# Fitting a nanobody to a lipocalin-like domain

How does a binder grip a surface of β-strands where charged and amide side chains mingle with aromatic rings, aliphatic groups and glycines? Covering polar groups costs them their water, so packing must be balanced with suitable partners. Here the target is a lipocalin-like domain from Olivibacter domesticus, and the binder is a nanobody.

Target: MFETKNIMLKYLQVTALFLVFTSCGKDEIEHQNGYAPSYAELAGKWYTTKIKIGDKFTTNIDSCNLTSYLQFETQGQYADENQCTGLGFIGRFTLDNNIITCTDNRGIVTYKVLHFKDDDAIFYKTNFDGAETEFQIERR

Starting nanobody: QVQLQESGGGLVQAGGSLRLSCAASGNTYDIRVLGWYRQAPGKEREFVAAINRNGRTEYADSVKGRFTISRDNAKNTVYLQMNSLKPEDTAVYYCASNFGDYWGQGTQVTVSS

Here is the predicted structure of the unmutated complex.
Amino acid sequence: MFETKNIMLKYLQVTALFLVFTSCGKDEIEHQNGYAPSYAELAGKWYTTKIKIGDKFTTNIDSCNLTSYLQFETQGQYADENQCTGLGFIGRFTLDNNIITCTDNRGIVTYKVLHFKDDDAIFYKTNFDGAETEFQIERR
Amino acid sequence: QVQLQESGGGLVQAGGSLRLSCAASGNTYDIRVLGWYRQAPGKEREFVAAINRNGRTEYADSVKGRFTISRDNAKNTVYLQMNSLKPEDTAVYYCASNFGDYWGQGTQVTVSS
């Protein structure tokens, strides 16, 4: 079982790297067409399950981050509940294609939806201070 | 398990003011956000204002600058001060916890022209 999973992971990595090499002669954007959710599809509480470090997603995340969540509502309400700091923020969001733009008293945070299927998604976050994080997120 | 009790609705002339109250009781530990929604006849319920435990607020664009939400944490009570009321503010106003986990019974606000 473990050997089979490792072989599949290496094969997937080689395949992804090979695709990048075969496309390097042009401006290649493999992930340019993320999913554009509706307000109804996005609604709910979304919890981070993995973060991207280098080229891999990992579950090596502080436990308080695993209980933190983003909440989106159909009429554009937004909440960011950070269990590591105990601070909550509320504001509004808009959707433009696959870009979620959230505004609260800290400023603007954007989430680019790179993948979206049912209750699972991959978001590329640009924080109000410019910090960028890619993470896997699950609606519960 | 959470009860929300609204009060303060009534009839008021355009340009007037009203103050709504909502008291939360029961298992209030998990209440992060208290807020107000409204529903006019034949329309969908719409968001009005919200306040969280830290005192951060958000408003619908249609009420920003005229309505003020505030919170008394000791009483688990949220208030909506409504100024410069317009006939289009006429609706049943509902208190809600956590964007709709629990709802109050509603209180009628009628603004006459």

All structures and outcomes here are model predictions, untested by experiment. Numbering runs sequentially along each chain and follows no antibody scheme. Each round modifies the running best, initially the starting nanobody, and is compared with it.

## Round 1

Problem: What follows from swapping F to M at position 99, in CDR3?

Solution: The variant is expected to be a far weaker binder and is dropped. F99 lies against the target's E73, Q77 and A79, whereas methionine yields no reliable pose. A flexible chain may cover this patch less well than a ring.

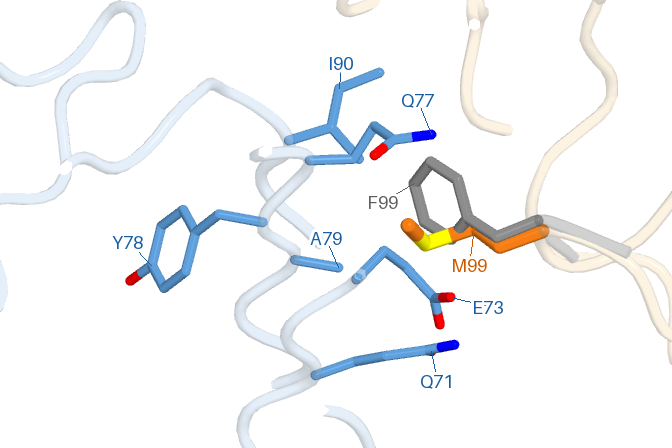
F to M at position 99, overlaid on the earlier pose near target E73, Q77 and A79, with the old side chain gray, the new orange and target residues blue. In every panel, a dashed line is a polar contact in that particular model; the discussion ignores those that don't recur across predictions.

## Round 2

Problem: How do E to A at position 58 (CDR2) and N to W at position 98 (CDR3) fare?

Solution: Much weaker binding is expected, so neither stays. E58 rests on target I90, G91 and R92, while N98 grazes target Q71. The variant's placement is uncertain; lost packing or added bulk could be responsible.

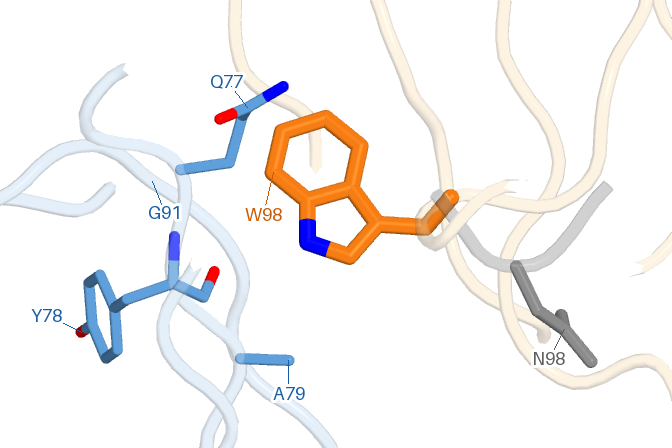
N to W at position 98, with target Q77, Y78, A79 and G91.

## Round 3

Problem: Does swapping R to S at position 53, in CDR2, matter?

Solution: This design is expected to be a stronger binder and becomes the running best. Neither side chain steadily contacts the target, so the effect seems indirect. Binder N98 gains a backbone hydrogen bond to Q71, and binder D101 a salt bridge with K45. Binder R32 loses its Y69 contacts but escapes the like charge of K45.

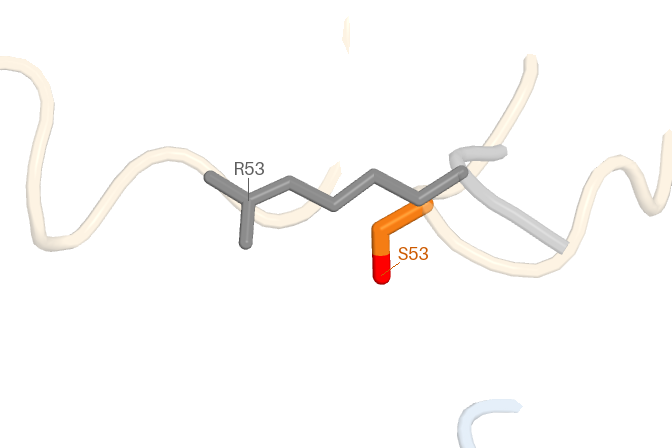
R to S at position 53, with no target residue close enough to draw.

## Round 4

Problem: What about Y to P at position 59 (CDR2) with F to I at position 99?

Solution: Expected binding is far weaker, and both are discarded. Y59 has a backbone hydrogen bond to target R92, and F99 covers target Q71, E73 and Q77. No dependable pose remains. Proline lacks a backbone NH and isoleucine branches near the backbone; either might disturb the fit.

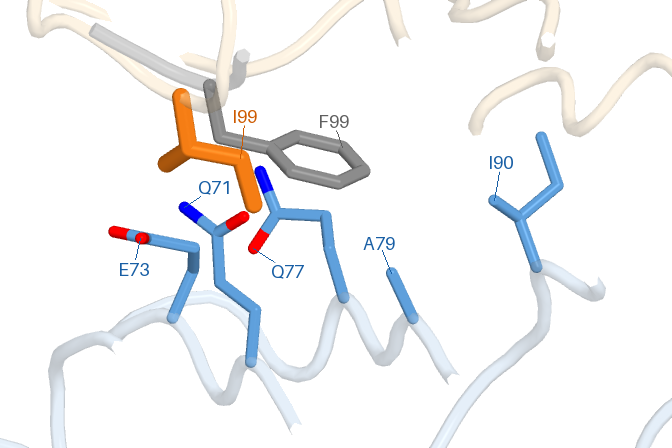
F to I at position 99, overlaid on the earlier pose near target Q71, E73 and Q77.

## Round 5

Problem: What happens with F to R at position 99?

Solution: A far weaker binder is expected, so phenylalanine stays. Arginine could in principle pair with target E73, yet the model cannot place the variant confidently. This spot appears to prefer nonpolar packing.

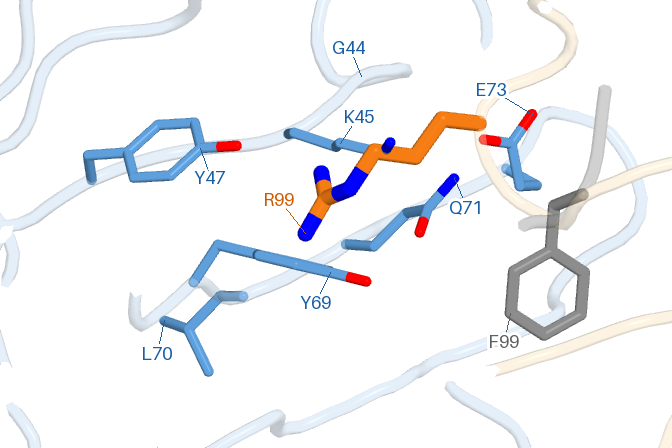
F to R at position 99, overlaid on the earlier pose near target K45, Y69, Q71 and E73.

## Round 6

Problem: What do V to I at position 33 (CDR1) and R to N at position 56 (CDR2) do?

Solution: The pair is expected to give a stronger binder and joins the running best. V33 only brushes target I90, whereas the longer isoleucine settles against it. N56 gives up arginine's hydrogen bonds to target G88 and N105 and most of its packing with F89 and N105. Better hydrophobic contact may outweigh that loss, though neither swap is tested alone.

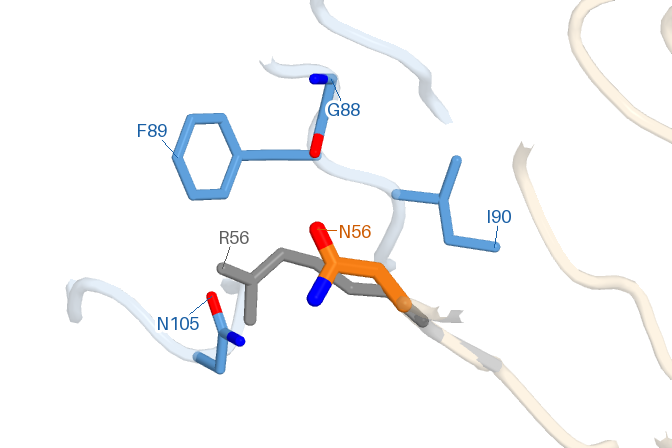
R to N at position 56, with target G88, F89, I90 and N105.

## Round 7

Problem: How does N to K at position 56 combine with F to K at position 99?

Solution: The result is expected to be a much weaker binder and is set aside. N56 has little target contact to lose, but F99 covers target Q71, E73 and Q77. No trustworthy pose emerges, which echoes round 5 without isolating the charge at position 99.

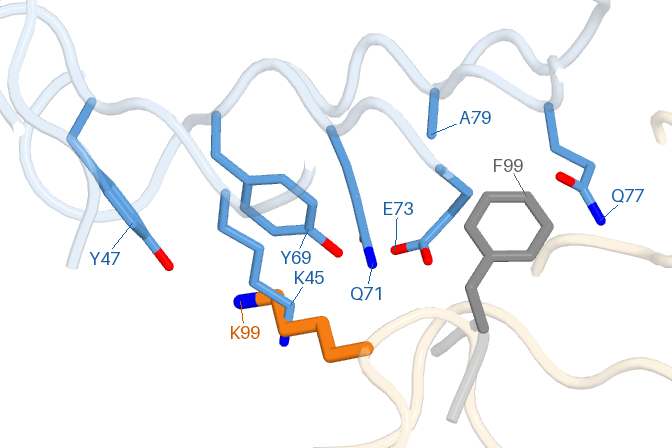
F to K at position 99, overlaid on the earlier pose near target K45, Q71, E73 and Q77.

## Round 8

Problem: What comes of I to V at position 33 with F to M at position 99?

Solution: Weaker binding is expected, and the running best stands. Unlike in round 1, the methionine variant holds a pose: M99 keeps phenylalanine's partners and adds target A79 and I90. Binder N52 also gains a hydrogen bond to E81. Valine, however, loosens contact with I90, which may contribute to the decline.

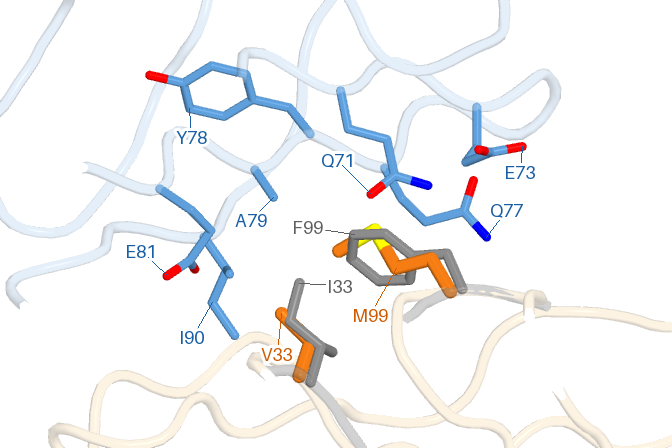
I to V at position 33 and F to M at position 99, with target Q71, E73, Q77, A79 and I90.

## Round 9

Problem: What is the effect of A to Q at position 50, in CDR2?

Solution: This is expected to be a far weaker binder, so alanine remains. A50 just reaches target I90, and glutamine leaves no credible pose. A longer, polar side chain probably crowds this nonpolar spot.

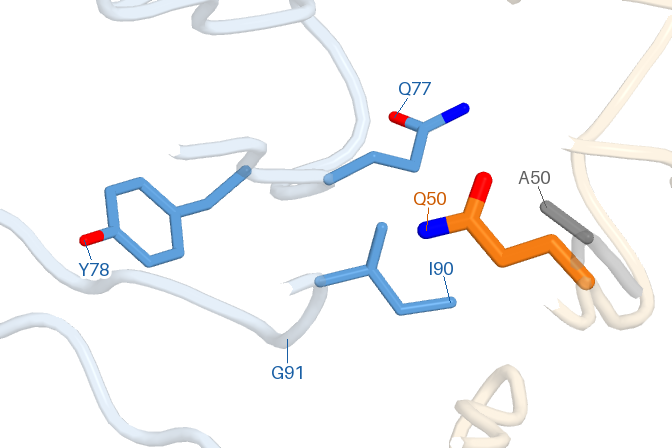
A to Q at position 50, with target Q77, Y78, I90 and G91.

## Round 10

Problem: What changes with Y to D at position 29 (CDR1) and S to L at position 53?

Solution: Expected binding is about the same, and neither is kept. Neither position holds a lasting target contact before or after, which may explain the tolerance.

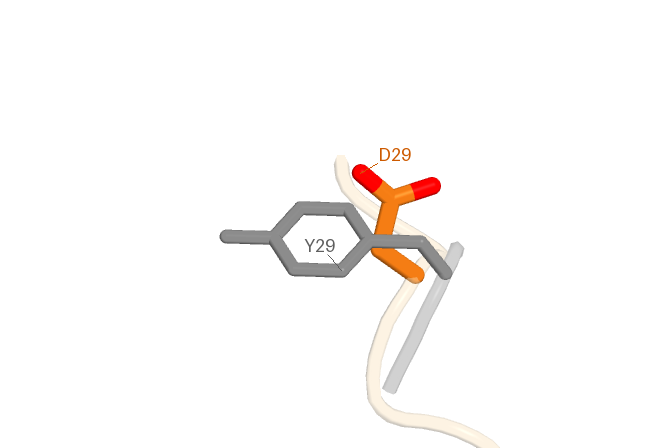
Y to D at position 29, with no target residue within drawing range.

## Round 11

Problem: How do I to L at position 51 (CDR2) and Y to D at position 59 perform?

Solution: The variant is expected to be a comparable binder and is not adopted. Both residues at position 51 merely skim target I90. Y59 now lacks steady contact, and D59 approaches target R92 without forming a salt bridge. A new hydrogen bond from binder R32 to the G86 backbone brings no evident benefit.

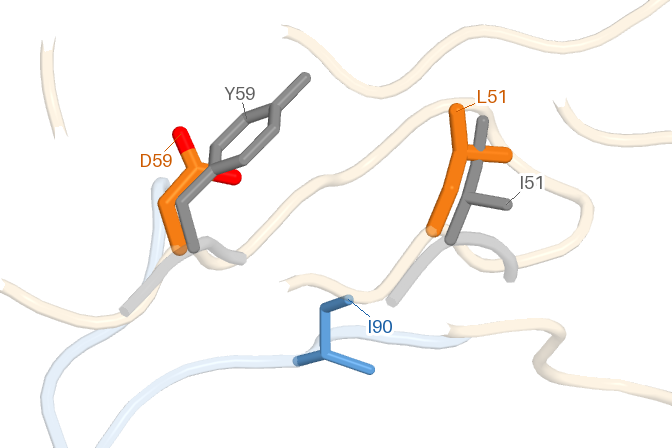
I to L at position 51 and Y to D at position 59, with target I90.

## Round 12

Problem: What does R to T at position 32, in CDR1, do?

Solution: A weaker binder is expected, so arginine stays. R32 forms a salt bridge with target E81, while threonine scarcely reaches E81 or Y69. It seems too short to offer packing in exchange.

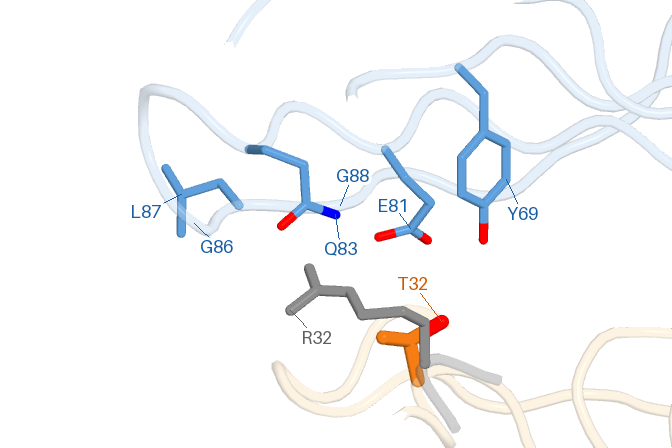
R to T at position 32, with target Y69, E81 and Q83.

## Round 13

Problem: What about R to Y at position 32 with D to N at position 101 (CDR3)?

Solution: Binding is expected to be far weaker, and both are rejected. The swaps remove the charges that pair with target E81 and K45, respectively. With the pose unresolved, their separate effects are unknown.

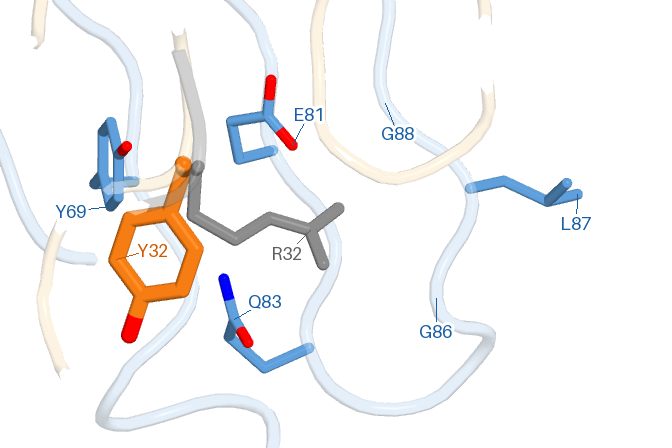
R to Y at position 32, with target Y69, E81 and Q83.

## Round 14

Problem: How do R to K at position 32 and I to W at position 33 fare?

Solution: The expectation is a much weaker binder, so neither is carried forward. No convincing pose is found. Lysine retains a charge that could meet target E81, and tryptophan may overfill isoleucine's place beside target I90, but either swap could be the cause.

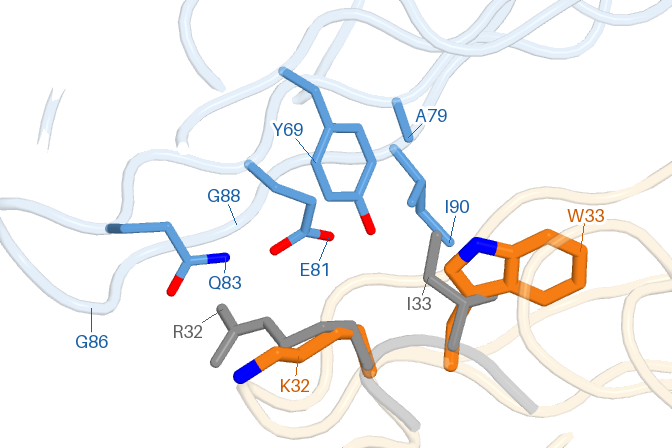
R to K at position 32 and I to W at position 33, with target Y69, E81 and I90.

## Round 15

Problem: What follows from S to R at position 53 with F to L at position 99?

Solution: Stronger binding is expected, making this the running best. R53, restored, still has no steady contact. L99 keeps target Q71 and E73 but lets go of Q77. Binder I33 gains packing with E81, and binder N52 with I90, while R32 trades its E81 salt bridge for a hydrogen bond to the T67 backbone. Compact leucine may let the interface settle differently, but its contribution is not isolated.

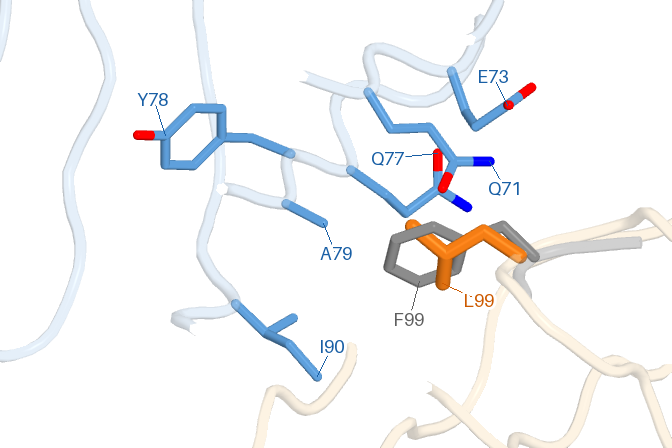
F to L at position 99, with target Q71, E73, Q77 and A79.

## Round 16

Problem: What results from R to H at position 32 and E to L at position 58?

Solution: The design is expected to be a stronger binder, and both swaps stay. H32 retains packing with target Y69 and E81, giving up T67 and Q83. L58 keeps target I90, G91 and R92 and adds Q77, plausibly offering I90 a better nonpolar neighbor. Binder Y59 regains its backbone bond to R92, although binder I33, N52 and N56 lose packing with E81, I90 and F89, respectively. The swaps' individual shares are unknown.

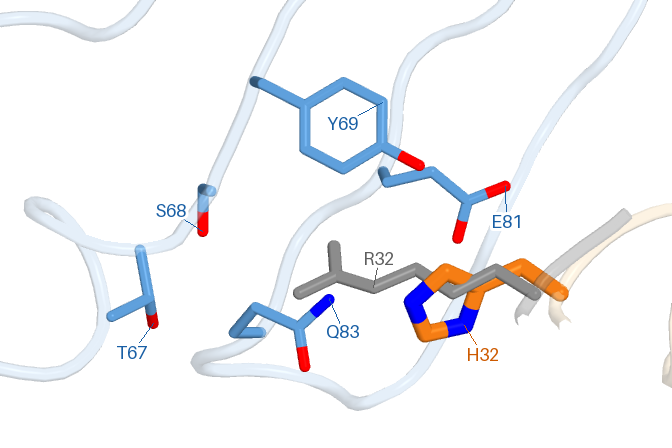
R to H at position 32, with target T67, Y69, E81 and Q83.

## What the target wants

The overall best comes from round 16. It has a confidently modelled interface and is expected to be a far stronger binder than the start, differing from it at H32, I33, N56, L58 and L99.

Final nanobody: QVQLQESGGGLVQAGGSLRLSCAASGNTYDIHILGWYRQAPGKEREFVAAINRNGNTLYADSVKGRFTISRDNAKNTVYLQMNSLKPEDTAVYYCASNLGDYWGQGTQVTVSS

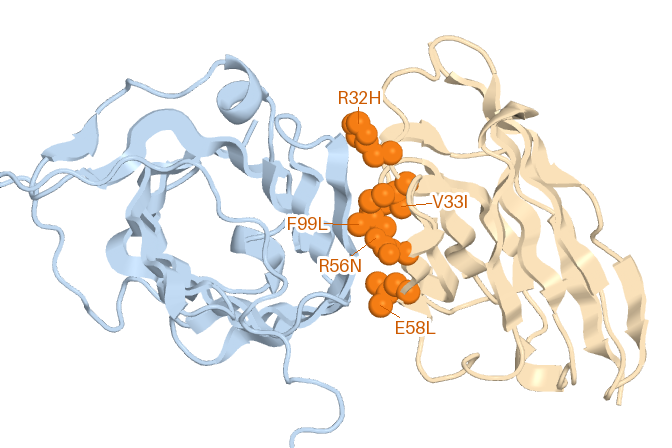
The final complex, with the target pale blue, the binder pale orange and side chains that differ from the start as orange spheres.

The predictions favor medium-sized nonpolar side chains: binder I33 and L58 against target I90, and L99 against Q71 and E73. Position 32 appears to need enough reach to meet Y69 and E81, as histidine has, with no salt bridge required.

Polar contacts complete the modelled interface. Binder D101 pairs with K45, and N52 and N54 hydrogen-bond to the G88 backbone. Backbone hydrogen bonds link framework R45 and F47 to Q75, Y59 to R92, and N98 to Q71.

The predictions disfavor glutamine in place of the small A50, threonine at position 32, and methionine or positive charge at position 99. Tryptophan at positions 33 or 98 and proline at position 59 also look risky, though each appears only alongside another swap.